# Reading an antibody interface on an ABM domain, mutant by mutant

Our target is an ABM domain-containing protein from Roseobacteraceae, and our binder is an antibody Fv. Every structure and outcome here is a computed prediction, with no affinity measurement behind it.

Target sequence, possibly one domain of the protein: MFIRRTTYRLKPDIDQPGFERDMRANIRPEAFEGFVSAAHVPNDDGSWTVVALWETKVEAMAALPRIRAEWDKVQHQLTAPPIVETAGVGVWEPG

Starting design: VH: EVQLVESGGGLVQPGGSLRLSCAASGLTSSKRSMRWVRQAPGKGLEWVSLISRNGYAFYADSVKGRFIISRHNSKNILYLQMNSLRAEDTAVYFCARREVPPGLDVWGQGTAVTVSA VL: DIQLTQSPSFLSASVGDRVTITCRASQGISPLLAWYQQKPGRAPKLLIYASSKLLSGVPSRFSGSGSGTVFTLTISSLQPEDFATYYCQQAFVAPFTFGQGTKLEIK

Binder residues carry H: for the heavy chain or L: for the light chain, while target residues have no prefix. Numbering runs sequentially along each chain.

The starting design sits on a glutamate-rich surface. H:R32 and H:R53 form salt bridges with E55, H:R35 with E33, and H:R98 with E33 and E59. CDR-H2 gathers around E30. In the light chain, CDR-L3 lies along A31, F32 and E33, and CDR-L1 meets the helix bearing V58, E59, A62 and R66.

Each mutant is built on the best design so far and compared with it.

## CDR-H2 beside E30

H:S52 hydrogen-bonds to the target's E30. Does H:S52E reduce binding?

Prediction: yes, it reduces it. The glutamate only grazes E30, and H:N54 stops packing against that residue too. Swapping a hydrogen-bond donor for a negative charge probably repels the target's carboxylate. We keep the serine.

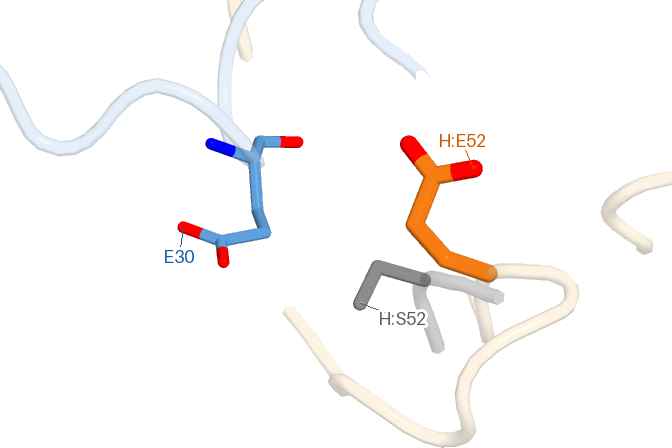
H:S52E beside E30, with the old side chain in gray, the new one in orange and the target in blue. These views use one predicted model apiece and draw its polar contacts as dashes; a bond that most other predictions lack is treated as absent in the text.

The ring of H:F58 rests against E30 and A31. What does H:F58G do to the strength of the complex?

Prediction: it weakens it greatly. No reliable binding pose emerges, so there are no new contacts to inspect. Glycine removes the whole ring and loosens the backbone, and either could cost the interface its support. The phenylalanine stays.

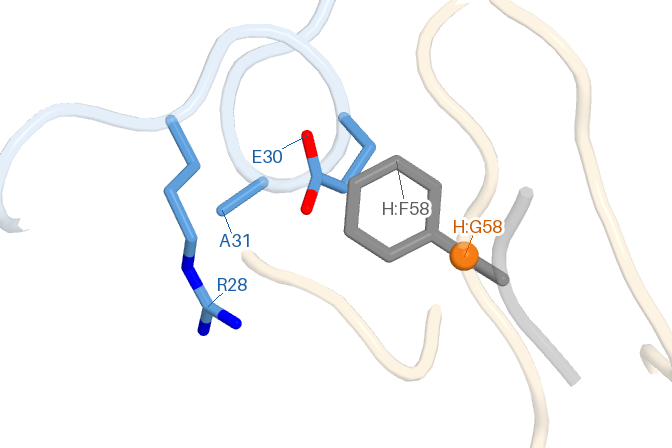
H:F58G with the target's R28, E30 and A31.

## CDR-L3 along A31 and F32

L:A94 nestles against A31, and their backbones share a hydrogen bond. Does L:A94L favour binding or disfavour it?

Prediction: it strongly disfavours it. Again the binder's placement is uncertain. Where backbones approach this closely, there may be room for a methyl group but not for leucine. Alanine remains.

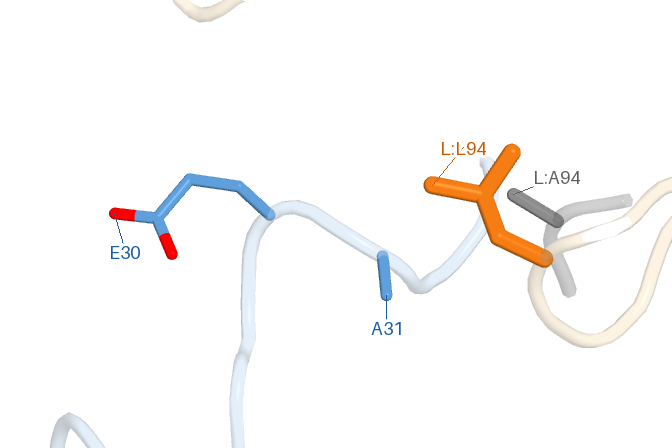
L:A94L with the target's E30 and A31.

Next door, L:V93 lies against A31 and F32. Does L:V93I weaken binding?

Prediction: no, it strengthens it. Isoleucine touches the same residues. It keeps valine's branching near the backbone and adds a carbon, which plausibly fills this hydrophobic spot more snugly. L:V93I is carried forward.

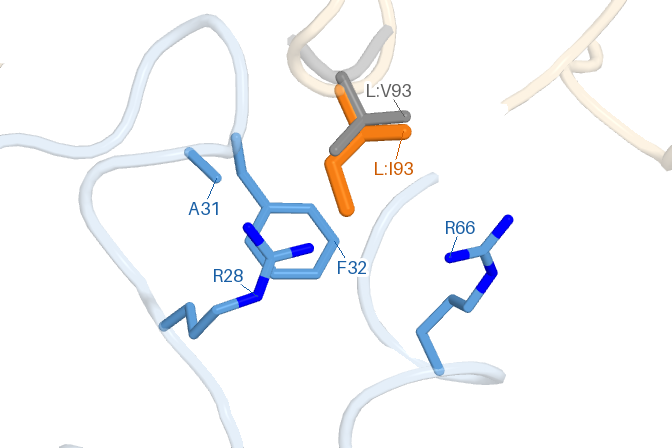
L:V93I with the target's R28, A31, F32 and R66.

## The heavy chain at E55 and E59

H:R53 leans on V36 and forms a salt bridge with E55, while H:P102 sits against E59. True or false: with H:R53I + H:P102G, the binder no longer binds as well as the best design so far.

Prediction: true, it binds less well. Isoleucine keeps the V36 contact but cannot pair with E55, and glycine only brushes E33 and E59. H:R98 picks up a salt bridge to E55 and packs against E33, and H:P101 meets E59, but H:S52 and H:N54 let go of E30. Lost charge, a looser loop or both could be responsible. Neither mutation is kept.

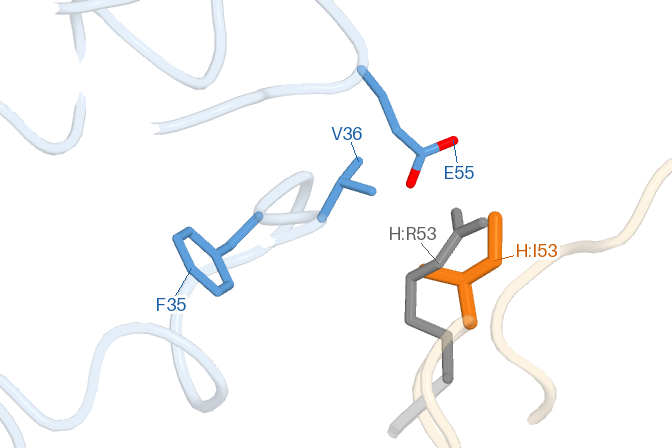
H:R53I with the target's F35, V36 and E55.

## Between the target's loop and helix

L:F92 touches F32, A62, A63 and R66, and its backbone hydrogen-bonds to that of E33. Does L:F92E retain, exceed or fall short of the binding of the best design so far?

Prediction: it retains it. Glutamate keeps the backbone bond and trades most of the ring's packing for a salt bridge with R66. Nearby, L:S30 meets A62 and L:I93 meets R66, while L:Q27 loses its hydrogen bond to R66 and L:P31 leaves V58. The gains and losses seem to cancel, and the mutation is not adopted.

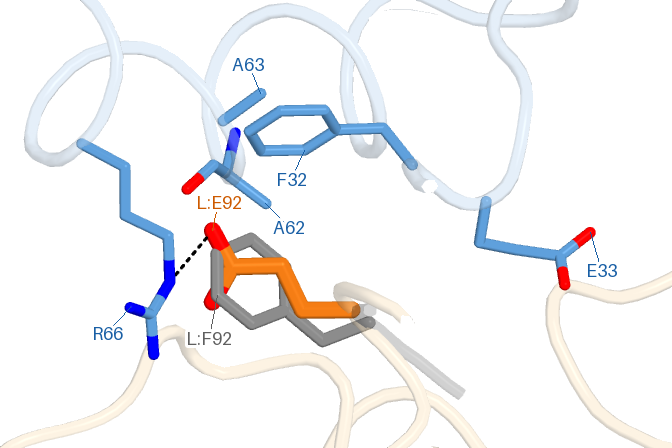
L:F92E with the target's F32, E33, A62, A63 and R66.

H:R98 pairs with E33 and E59 and lies against E55, while L:F92 still spans F32 and the helix. Does H:R98K + L:F92L reduce binding?

Prediction: no, it increases it. Lysine packs against E33 and forms salt bridges with E33, E55 and E59. Leucine keeps the backbone bond and touches F32, A62 and R66. A well-placed charge or a better-fitting hydrophobic group could explain the gain, and this mutant cannot separate them. Both mutations are carried forward.

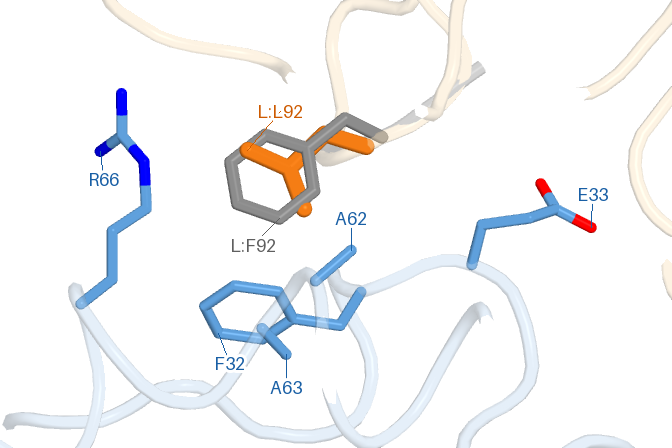
L:F92L with the target's F32, E33, A62, A63 and R66.

L:L92 now rests on F32, A62 and R66. What does L:L92I do to the strength of the complex?

Prediction: nothing notable. Isoleucine loses F32 but keeps A62, R66 and the backbone bond to E33. The exact branching of this side chain appears to matter little. We stay with leucine.

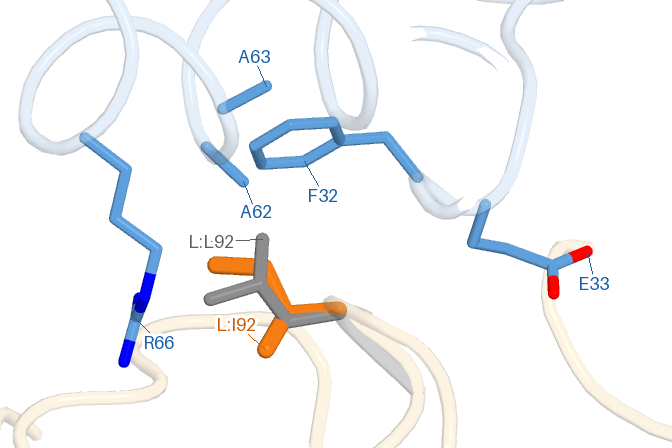
L:L92I with the target's F32, E33, A62, A63 and R66.

## CDR-H3 against E59

H:P102 presses its ring against E59. Does H:P102S favour binding or disfavour it?

Prediction: neither, it seems. Serine hydrogen-bonds to E59, apparently an even exchange for the packing. Proline is evidently replaceable, although this does not tell us what glycine did in the earlier double mutant. The design keeps H:P102.

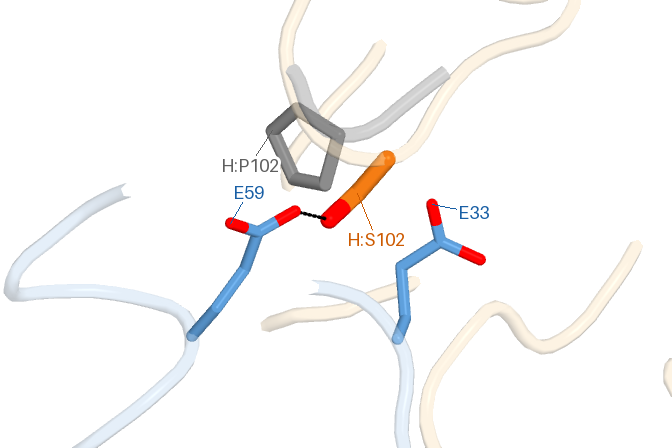
H:P102S with the target's E33 and E59.

## Back to CDR-H2 and E30

H:S52 still offers its hydroxyl to E30. Does H:S52N weaken binding?

Prediction: no, it strengthens it. Asparagine hydrogen-bonds to both the side chain and the backbone of E30. Its neutral amide reaches farther than serine's hydroxyl, and it likely gains that extra hold without the repulsion a glutamate brings. H:S52N joins the design.

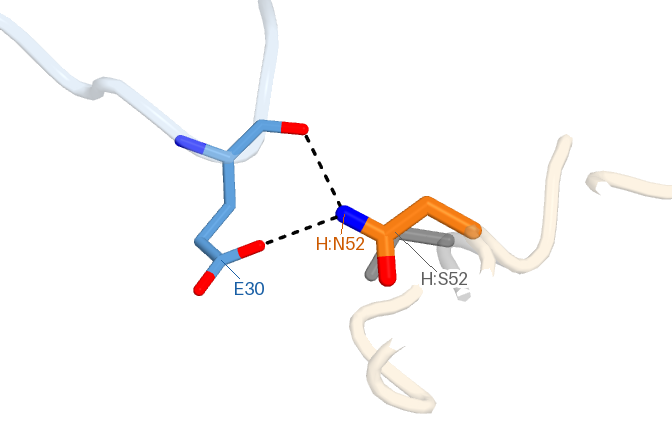
H:S52N beside the target's E30.

With H:N52 in place, H:F58 continues to cover E30 and A31. True or false: with H:F58G, the binder no longer binds as well as the best design so far.

Prediction: true, it binds less well, though the drop is milder than in the starting design. Glycine makes no lasting contact. H:Y56 picks up A31, but H:N52 and H:N54 lose hydrogen bonds to E30, and H:N54 its packing as well. This suggests that the ring helps hold its polar neighbours in position, and we keep it.

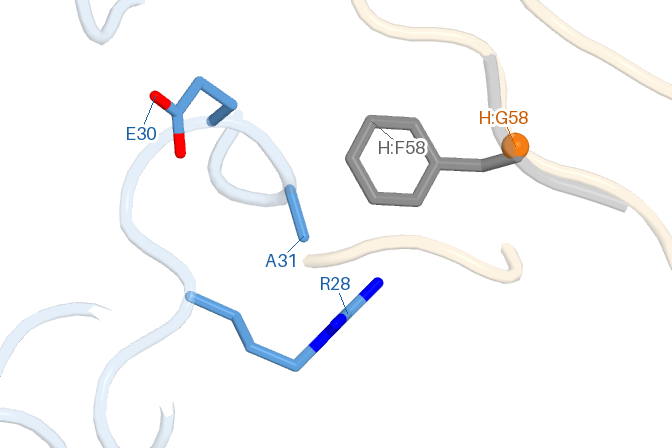
H:F58G with the target's R28, E30 and A31.

## CDR-H3 among the glutamates

H:K98 packs against E33 and pairs with E33, E55 and E59. Does the reversion H:K98R retain, exceed or fall short of the binding of the best design so far?

Prediction: it retains it. Arginine makes only a glancing contact with E33, while H:R32 gains a salt bridge to E55 that may partly compensate. The tie hints that L:F92L drove the earlier joint gain, although position H:52 has changed since then. Lysine stays.

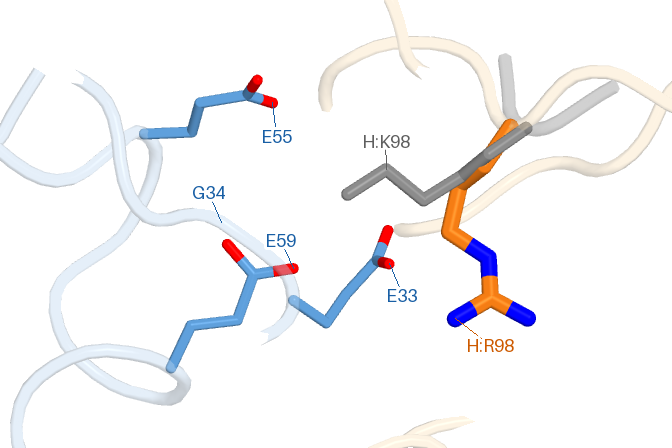
H:K98R with the target's E33, G34, E55 and E59.

## The space around E30

H:N52 holds E30 by its side chain and backbone. Does H:N52F reduce binding?

Prediction: yes, it reduces it sharply. Phenylalanine merely skims E30, A31 and F32, and H:N54 loses both its hydrogen bond and its packing with E30. The ring cannot replace the amide's bonds and probably crowds the site. Together, the variants here point to a compact, neutral hydrogen-bond donor, so asparagine remains.

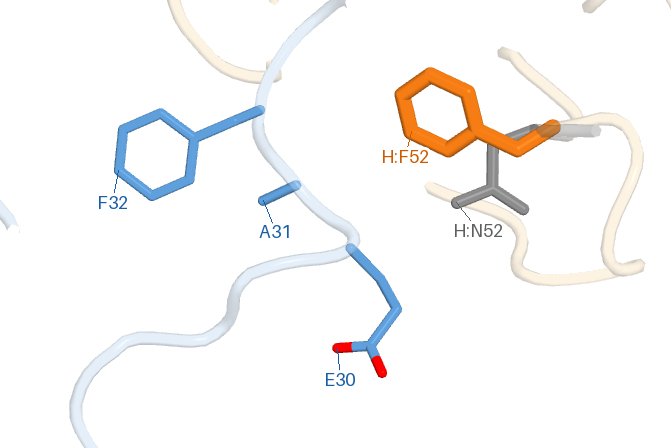
H:N52F with the target's E30, A31 and F32.

## CDR-L1 on the helix

L:L32 lies against E59 and A62. What does L:L32M do to the strength of the complex?

Prediction: it changes little. Methionine preserves those contacts and also reaches E33. Its greater flexibility may offset that gain, a reminder that an added contact need not improve a design. Leucine is kept.

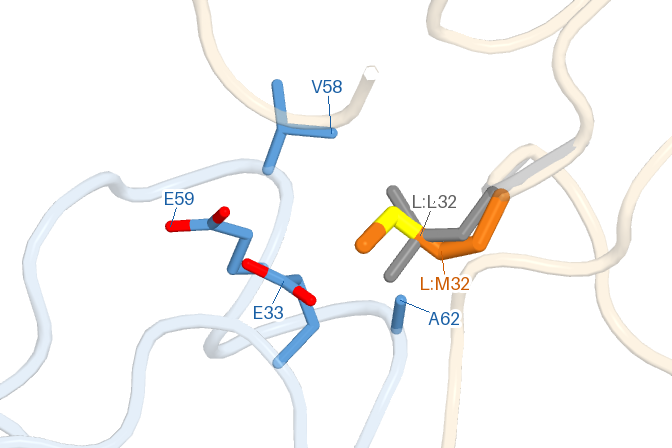
L:L32M with the target's E33, V58, E59 and A62.

## CDR-H2 between E30 and V36

H:N54 packs against E30 and hydrogen-bonds to it, as well as to the backbone of V36. Does H:N54S favour binding or disfavour it?

Prediction: it disfavours it. Serine is left with a faint touch on V36, and H:N52 also loses a hydrogen bond to E30. Serine is probably too short to span the gap, and the neighbouring asparagines appear to support each other. We keep H:N54.

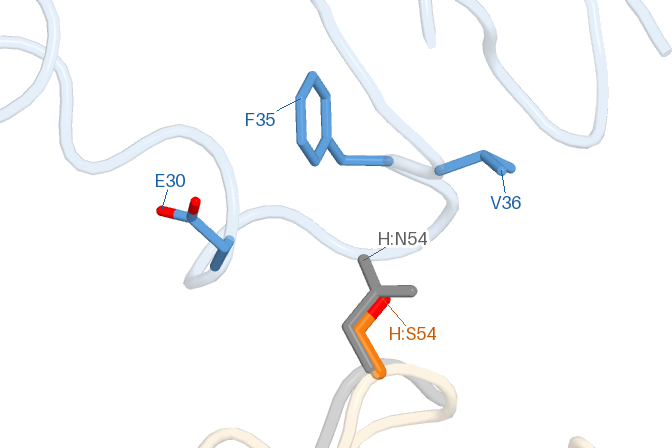
H:N54S with the target's E30, F35 and V36.

## CDR-L3 near R66

In the current model, L:L92 touches F32, A62 and A63 and keeps its backbone bond to E33. Does L:L92H weaken binding?

Prediction: yes, by a wide margin. Yet histidine keeps all those contacts and adds packing and a hydrogen bond with R66. The backbone of L:G28 also bonds to R66, and L:A94 packs against A31. The contacts do not explain the loss, and neither size nor polarity alone is convincing, since phenylalanine and glutamate were tolerated earlier. Leucine stays.

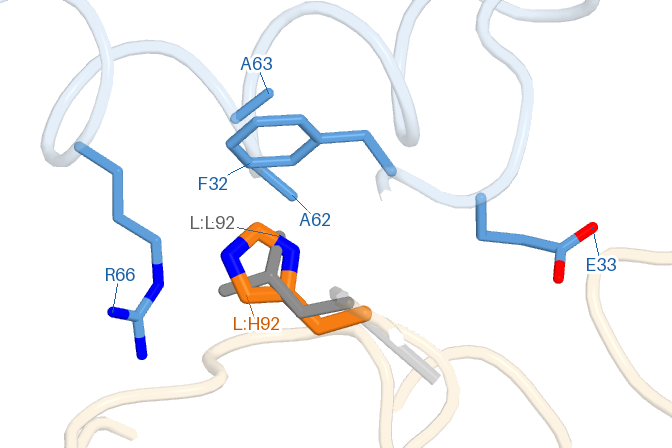
L:L92H with the target's F32, E33, A62, A63 and R66.

## The heavy chain around E33

H:R35 forms a salt bridge with E33, and H:K98 pairs with E33, E55 and E59. True or false: with H:R35N + H:K98V, the binder no longer binds as well as the best design so far.

Prediction: true, it binds far less well. Neither new residue keeps a stable contact with the target. The pose shifts, and H:N52 and H:N54 lose hydrogen bonds to E30. Removing both positive charges likely leaves the acidic patch without enough partners, though we cannot divide the blame. Both mutations are discarded.

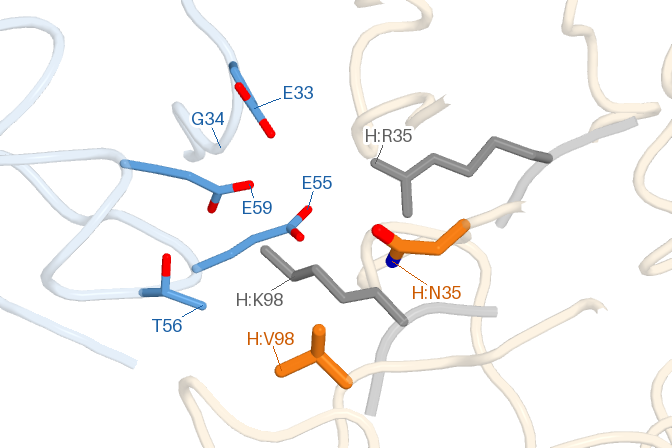
H:R35N + H:K98V with the target's E33, G34, E55, T56 and E59.

## What this target wants

The best design overall carries H:S52N + H:R98K + L:F92L + L:V93I. It is predicted to bind far better than the starting design, with a confidently modelled interface.

Final design: VH: EVQLVESGGGLVQPGGSLRLSCAASGLTSSKRSMRWVRQAPGKGLEWVSLINRNGYAFYADSVKGRFIISRHNSKNILYLQMNSLRAEDTAVYFCARKEVPPGLDVWGQGTAVTVSA VL: DIQLTQSPSFLSASVGDRVTITCRASQGISPLLAWYQQKPGRAPKLLIYASSKLLSGVPSRFSGSGSGTVFTLTISSLQPEDFATYYCQQALIAPFTFGQGTKLEIK

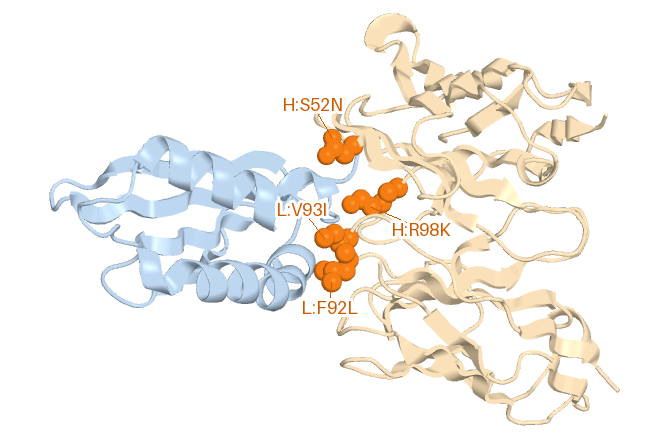
The whole final complex, with the target in pale blue, the binder in pale orange and side chains that differ from the start as orange spheres.

At E30, the predictions favour neutral amides at H:52 and H:54, backed by the ring of H:F58. They count against negative charge or a bulky ring at H:52, a shorter side chain at H:54, and glycine at H:58.

Facing E33, E55 and E59, they favour keeping positive charge at H:35, H:53 and H:98, with lysine or arginine serving about equally at H:98. These charges were removed only in double mutants, so their individual worth is uncertain.

Along A31 and F32, the modelled preference is for a close hydrophobic fit that preserves the backbone hydrogen bonds: leucine or isoleucine at L:92, isoleucine at L:93 and a small alanine at L:94. Histidine at L:92 and leucine at L:94 are the choices to avoid. There appears to be more freedom against the helix, where serine at H:102 and methionine at L:32 each leave predicted binding about the same.